Mutating a minibinder against an HMA domain protein

The target is an HMA domain protein, shown here in whole or in part: MSNSRAEFTVSKDADGETIEDALHEREGVQLAAFDPETGLVEVRHGEALISTEEIESTVRELGYDVE

The starting binder is: SRRVLAEIANLQFAVLDVAIEKFPEIEVISELRRVLLKAFERAKNGELSEEQYRRALKRLHGSMKKIFKDFGIDVEKDLGAKKEMNRVEELLNQ

The predicted pose of the binder on its target:
């Protein structure tokens, strides 16, 4: 089984726990981590199950600007 | 309680240490351990409430199960860690 890495930035003031919970609920997301010092979100995922675009859309639907 | 959360984290570290030793090529296992360590350190430093830390440990338990399933890792046969994983689940459900 291979997996992909998605990386993107949100506000450092984002609710990292809500972001991480929402991402971990998605099929195909293995690990999502938010860094409050940088705003970086790193996600390991199975691309066949969830794409980087879908991951970023999940975060945007929570109300965050995704860079 | 903090003692329960400390026990959960210690069990998770033990499982992940075995998994990393046996499957060093599966990078996401090492990444999971680093995320666990950061959560542990934030909790120790007072940067997470008990509820926030419990929530983080619960997410990490789910990640462990997903990763082991996705890579075909048998917790009993490959890791000898079935008791540890069961204990974590028990403690998270208290």
């Amino acid at each position: 089984m291979s997996n992909s890495r998605a990386e993107f930035t949100v506000s450092k003031d984002a609710d990292g726990e809500t972001i991480e919970d929402a991402l971990h609920e998605r099929e195909g997301v293995q690990l999502a981590a938010f860094d409050p010092e940088t705003g970086l979100v790193e996600v390991r995922h199975g691309e066949a199950l969830i794409s980087t675009e879908e991951i970023e859309s999940t975060v945007r639907e929570l109300g965050y600007d995704v860079e | 309680s903090r003692r329960v959360l400390a026990e959960i984290a210690n069990l998770q570290f033990a499982v992940l240490d075995v998994a990393i030793e046996k499957f060093p090529e599966i990078e996401v296992i090492s990444e999971l351990r680093r995320v666990l360590l950061k959560a542990f350190e934030r909790a120790k430093n007072g940067e997470l409430s008990e509820e926030q830390y419990r929530r983080a440990l619960k997410r990490l338990h789910g990640s462990m199960k997903k990763i082991f399933k996705d890579f075909g890792i048998d917790v009993e046969k490959d890791l000898g860690a079935k008791k540890e994983m069961n204990r974590v689940e028990e403690l998270l459900n208290q």

Every structure and outcome here reflects a computer prediction, not a laboratory measurement.

The first candidate, R55E on the binder's third helix, probably binds far less strongly than the starting design. R55 rests against the target's E17 and forms salt bridges with E17 and D21. Glutamate would face those acids with a matching negative charge, and repulsion may be why no reliable binding arrangement emerges. The starting design remains the current lead.

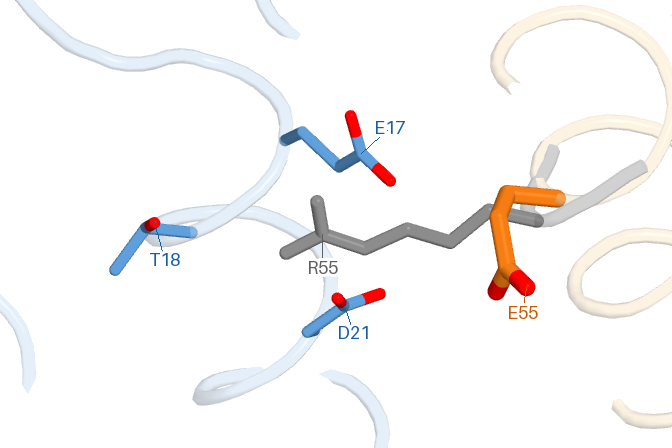
R55E beside target E17, T18 and D21, with the old side chain gray, the new one orange and target residues blue. Each close-up shows one of several predicted models, with close polar atoms joined by dashes; a bond that most other predictions lack is treated as absent in the text.

With R55S, the predicted interface is likely far worse than the current lead's. The short, neutral serine only grazes target E17, and the salt bridges disappear. Since serine brings no repelling charge, losing arginine's attraction and reach appears costly in itself.

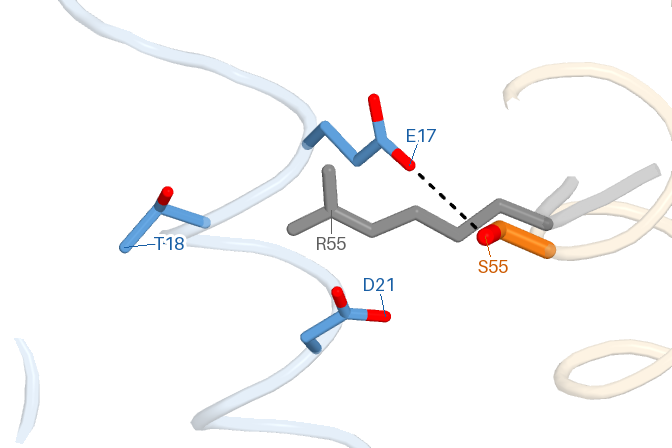
R55S beside target E17, T18 and D21.

In the candidate combining R59M and K66I, the binder's modelled hold is much weaker. On helix 3, R59 pairs with target E20 and D21 and leans on H24, while K66 hydrogen-bonds to the target backbone at H24, R26 and V29. The hydrophobic replacements cannot supply those polar interactions, and the binder's placement becomes uncertain. Either mutation, or both, could be responsible.

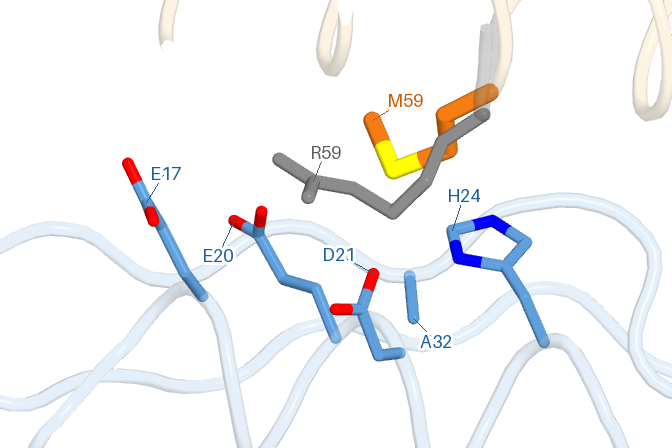
R59M beside target E17, E20, D21, H24 and A32.

For S63L, predicted binding drops sharply. This helix 3 serine hydrogen-bonds to target H24 and the backbone of Q30. Leucine's side chain has no polar group, which may explain why the candidate finds no dependable fit.

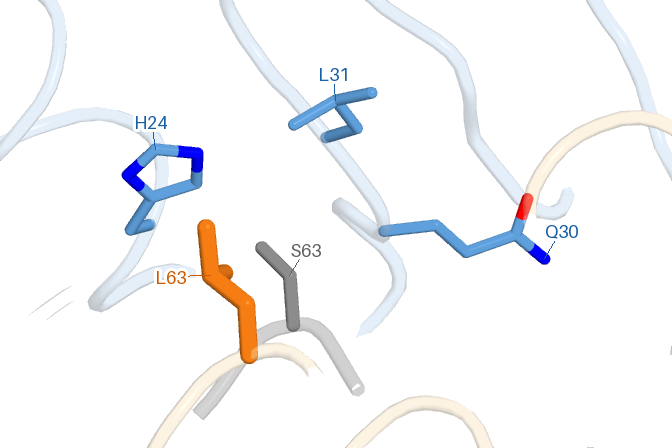
S63L beside target H24, Q30 and L31.

The I67Y candidate is expected to bind much less strongly. I67, a turn farther along helix 3, sits against target Q30. With tyrosine there, the complex cannot be modelled with confidence, perhaps because the ring is too large for the space.

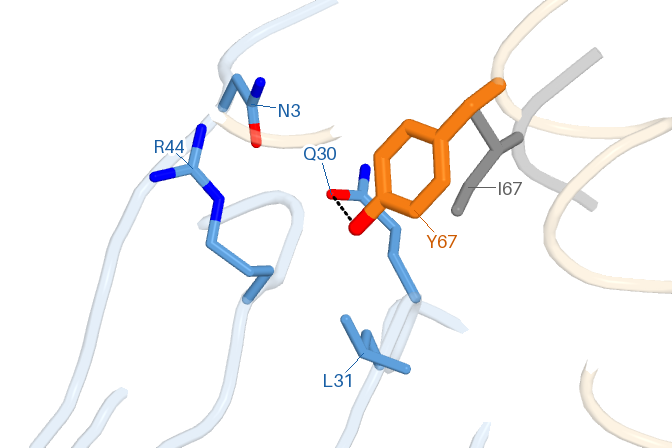
I67Y beside target N3, Q30, L31 and R44.

The computed interface for R59K is likely far poorer than the current lead's. Lysine keeps the positive charge facing target E20 and D21, yet no convincing arrangement results. In this design, charge alone seems insufficient: arginine's broad, flat tip may be needed to engage the acids while lying against target H24.

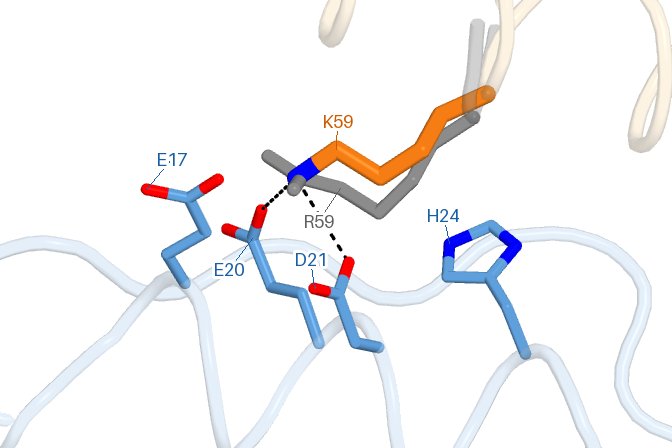
R59K beside target E17, E20, D21 and H24.

With I67V and D70P together, the predicted grip is far weaker. V67 still touches target Q30, but P70 loses aspartate's hydrogen bond to that residue and hardly reaches it. New contacts elsewhere, including a salt bridge from binder E27 to target R44, do not compensate. Proline may also strain helix 3, though its effect cannot be separated from valine's.

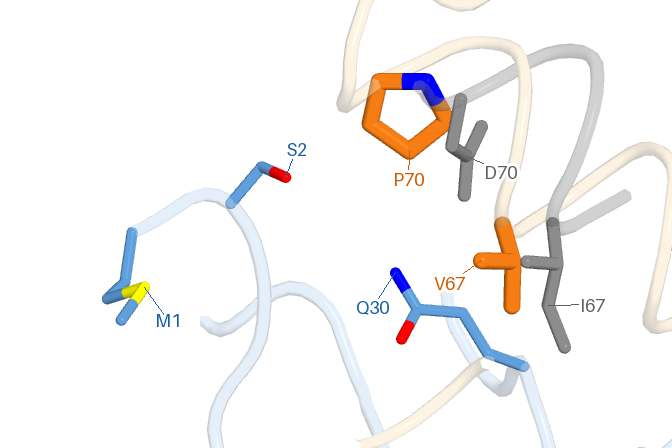
D70P and I67V beside target M1, S2 and Q30.

R59Y sends predicted binding steeply down. A tyrosine ring could in principle lie against target H24, but it cannot replace arginine's salt bridges to E20 and D21. That loss plausibly contributes to the lack of a well-defined complex.

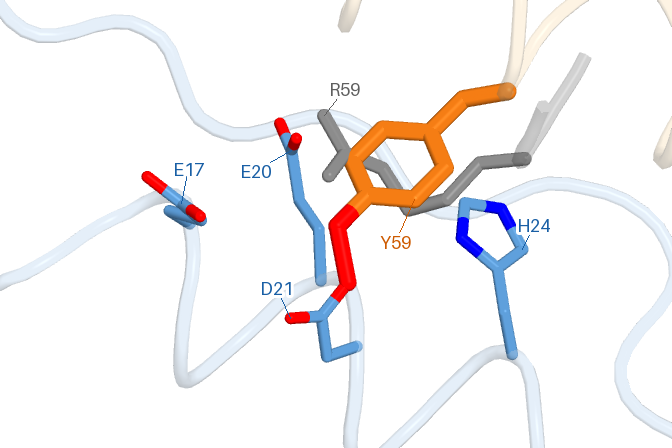
R59Y beside target E17, E20, D21 and H24.

The L32A candidate is predicted to bind more strongly. L32, on binder helix 2, presses against target L31, whereas alanine only skims it. Elsewhere, binder F71 gains contact with target N3. Removing bulk may let the helices settle more comfortably on the target, although the contacts alone do not establish this. L32A is carried forward in the current lead.

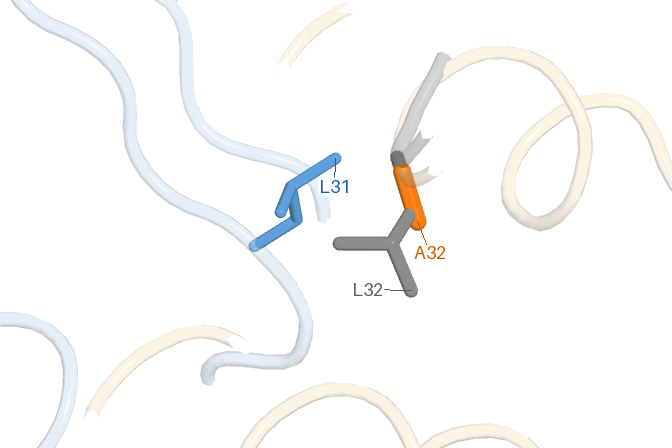
L32A beside target L31.

Adding K66Y gives a modelled interface that is likely worse than the current lead's. Lysine's hydrogen bonds to the target backbone at H24, R26 and V29 give way to a backbone bond at G28 and packing against G28 and Q30. Binder R59 also loses touch with target H24. Lysine's charged tip probably suits this cluster of backbone oxygens better.

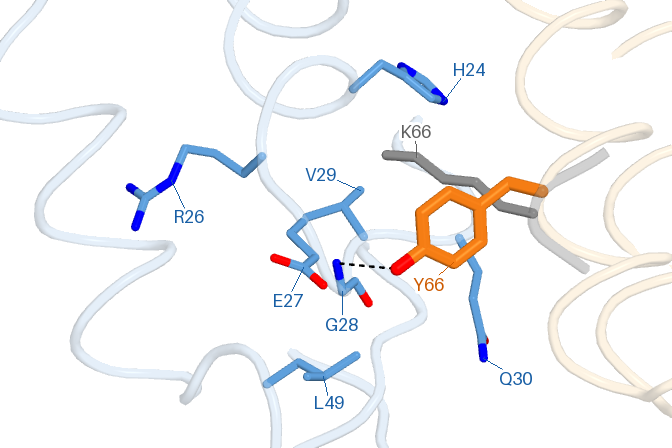
K66Y beside target H24, R26, G28, V29 and Q30.

When R55E is made alongside the retained L32A, the computed hold is much weaker. The salt bridges to target E17 and D21 vanish, and glutamate makes no lasting contact in their place. As before, an acid seems poorly matched to this acidic target helix.

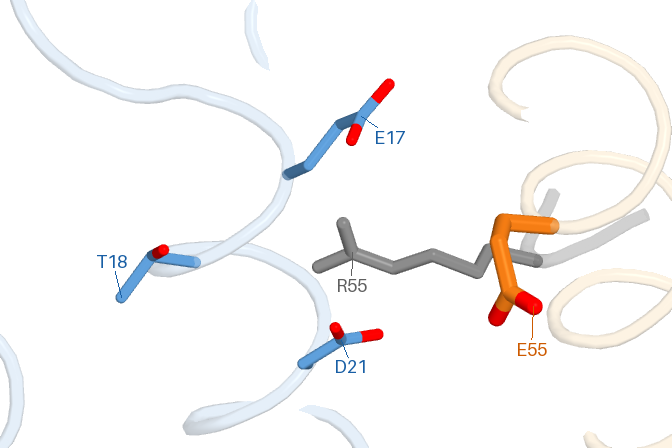
R55E beside target E17, T18 and D21.

For the pair R59K and F71L, predicted binding falls a long way. K59 still reaches target E20, D21 and H24, but L71 gives up phenylalanine's packing against target M1 and N3 and merely brushes S2. Binder Q52 also loses target E17, and binder R55 loses its bridge to D21. Contacts suffer at both ends of this stretch of helix 3, and neither mutation can be singled out.

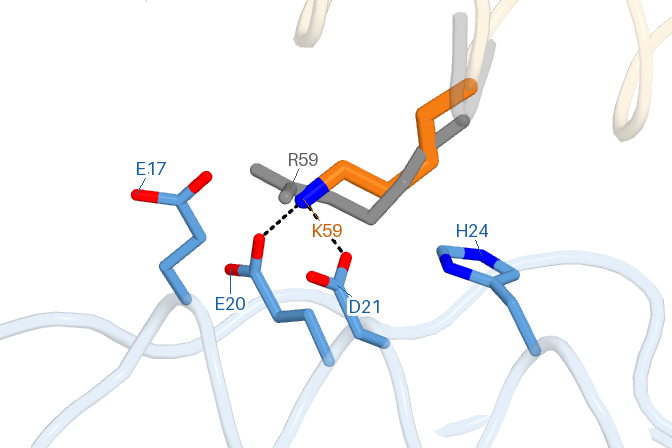
R59K beside target E17, E20, D21 and H24.

The S63R candidate is expected to bind about as strongly as the current lead. Arginine gives up serine's hydrogen bond to target H24, but lies against H24 and L31 and bonds to the backbone of V29 as well as Q30. Binder R59 and F71 gain contacts while Q52 and R55 lose some, so the changes may cancel. This candidate is set aside.

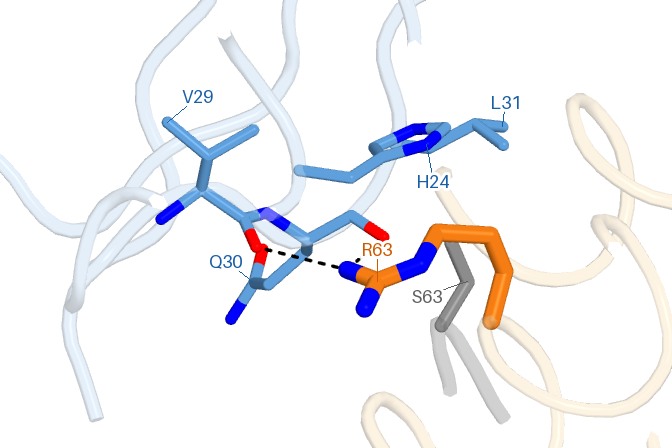
S63R beside target H24, V29, Q30 and L31.

With Q12L and S63R together, the predicted interface is likely better than the current lead's. R63 again lies along target H24 and L31, now hydrogen-bonding to the backbone of H24 and V29. Binder R59 gains packing against target E17 as Q52 and R55 lose theirs, and binder F71 reaches target Q30.

Position 12, on binder helix 1, has no persistent target contact before or after. Because S63R alone makes little difference, Q12L appears to help in this pairing, possibly through the binder's own fold, but the contacts do not explain how. Both mutations join L32A in the current lead.

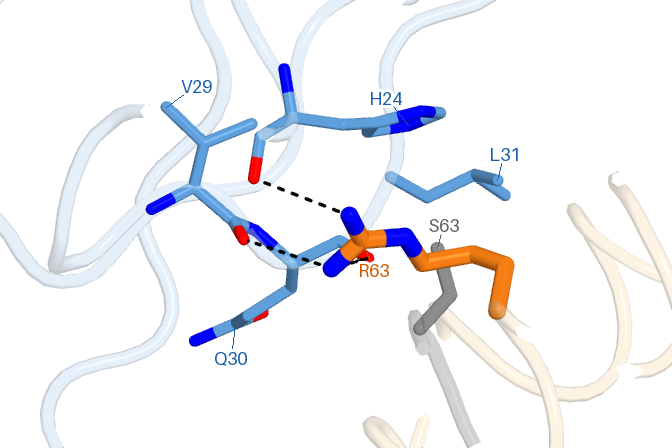
S63R beside target H24, V29, Q30 and L31.

In the candidate carrying V35L and F71L, the modelled hold is weaker. On helix 2, L35 makes fuller contact with target L31 and A33 than valine does, while L71 keeps target M1 but loses Q30. Both candidates containing F71L fare poorly, which hints that the aromatic ring is useful, although neither tests it alone.

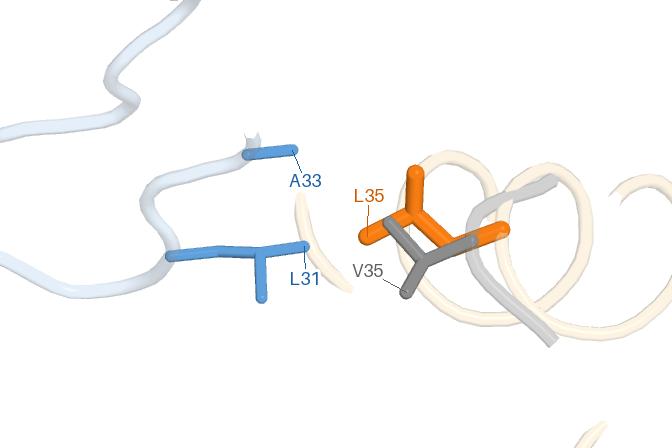
V35L beside target L31 and A33.

With R59K on the current lead, predicted binding stays roughly level. Arginine's packing against target E17 and bridges to E20 and D21 become lysine bridges to E17 and D21. The same mutation is very damaging in the starting design, so the retained mutations seem to make this position more tolerant, perhaps because R63 now helps anchor the helix. R59 stays.

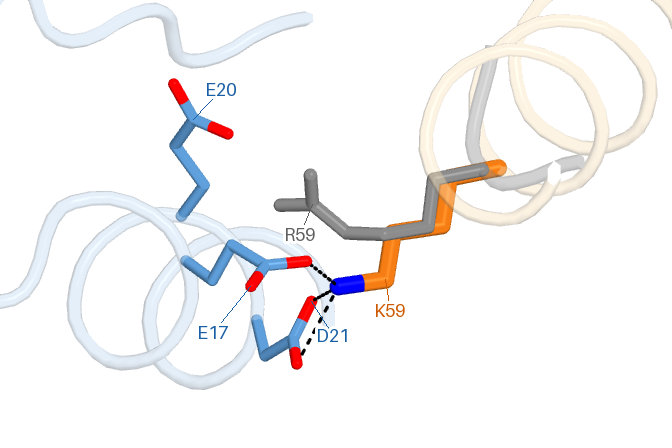
R59K beside target E17, E20 and D21.

The E31V candidate is predicted to bind about as strongly as the current lead. Binder E31, on helix 2, forms a salt bridge with target R44. Valine replaces that with packing against L31, E42 and R44 on the target's strands, apparently an even trade. The mutation is not kept.

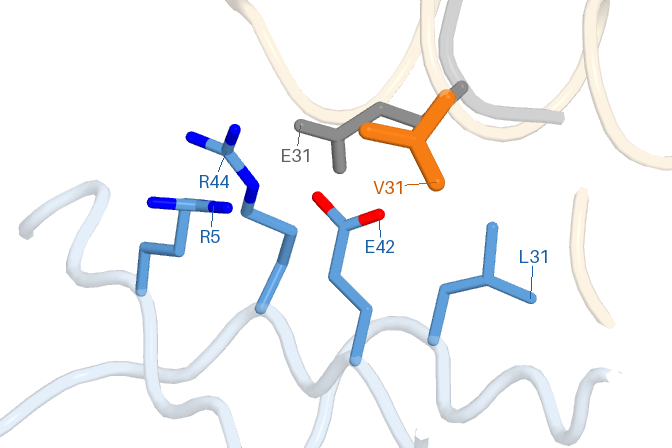
E31V beside target R5, L31, E42 and R44.

The computed interface for R63Q is likely far worse than the current lead's. Arginine spans target H24 and L31 and bonds to the nearby backbone, whereas glutamine leaves the binder without a trustworthy placement. Glutamine can form hydrogen bonds, so polarity alone seems inadequate. It may offer neither serine's compact fit nor arginine's reach and charge.

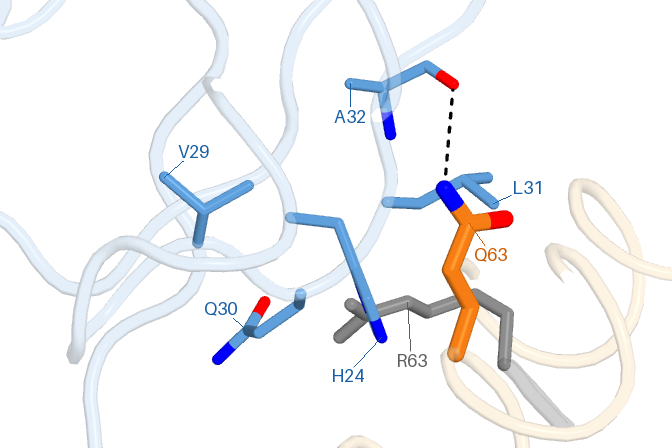
R63Q beside target H24, V29, Q30, L31 and A32.

In the E31Y candidate, the binder's predicted hold is stronger. Like valine, tyrosine exchanges the salt bridge to target R44 for packing against L31, E42 and R44. It also hydrogen-bonds to the target backbone at A33 and E42, which plausibly turns an even trade into a gain. Binder V35 picks up target A33, while binder V28 loses target L31 and binder R34 comes near the similarly charged target R44. E31Y is kept.

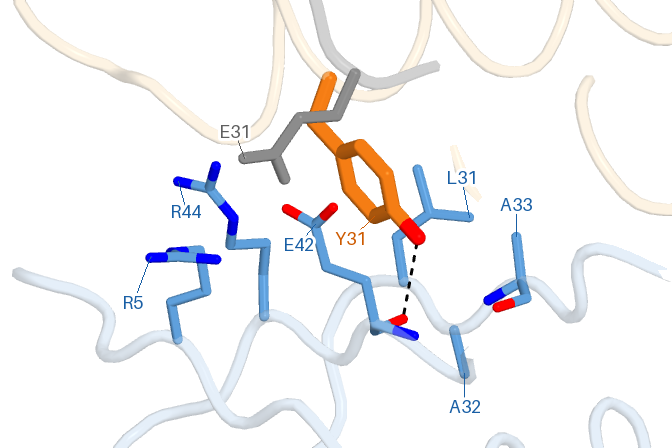
E31Y beside target R5, L31, A32, A33, E42 and R44.

The best design overall carries Q12L, E31Y, L32A and S63R, and has a confidently modelled interface predicted to be far better than the starting one: SRRVLAEIANLLFAVLDVAIEKFPEIEVISYARRVLLKAFERAKNGELSEEQYRRALKRLHGRMKKIFKDFGIDVEKDLGAKKEMNRVEELLNQ

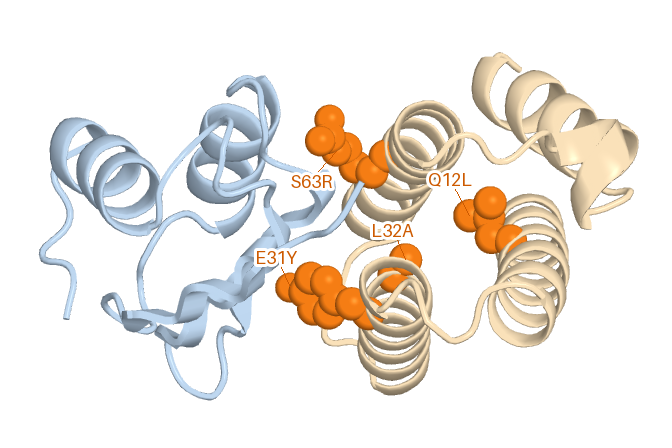
The final complex, with the target pale blue, the binder pale orange and the mutated side chains as orange spheres.

Against this target, the predictions favor positive side chains on binder helix 3 facing the acidic patch of E17, E20 and D21. Arginine is the best option tried at position 55 and the most dependable at 59, where lysine is tolerated only after other mutations are in place. Farther along, the target's backbone from H24 to Q30 appears to reward well-placed hydrogen-bond donors. Serine or arginine serves at binder position 63, with arginine plus L12 doing best. Lysine is preferred to tyrosine at 66, though it is not among the final design's main contacts.

On binder helix 2, the predictions favor tyrosine at 31, which both covers the target's strands and bonds to their backbone, next to a small alanine at 32. In the final model, binder E27, R34 and K38 flank this patch, pairing with target R44, E42 and E37 respectively, while F71 on helix 3 rests against target M1 and Q30.

The choices to avoid, as modelled, are glutamate or serine at binder position 55, tyrosine at 59 or 67, and leucine or glutamine at 63. The pairs R59M with K66I and I67V with D70P also fare poorly, as do both pairs containing F71L, though the share of each mutation remains uncertain.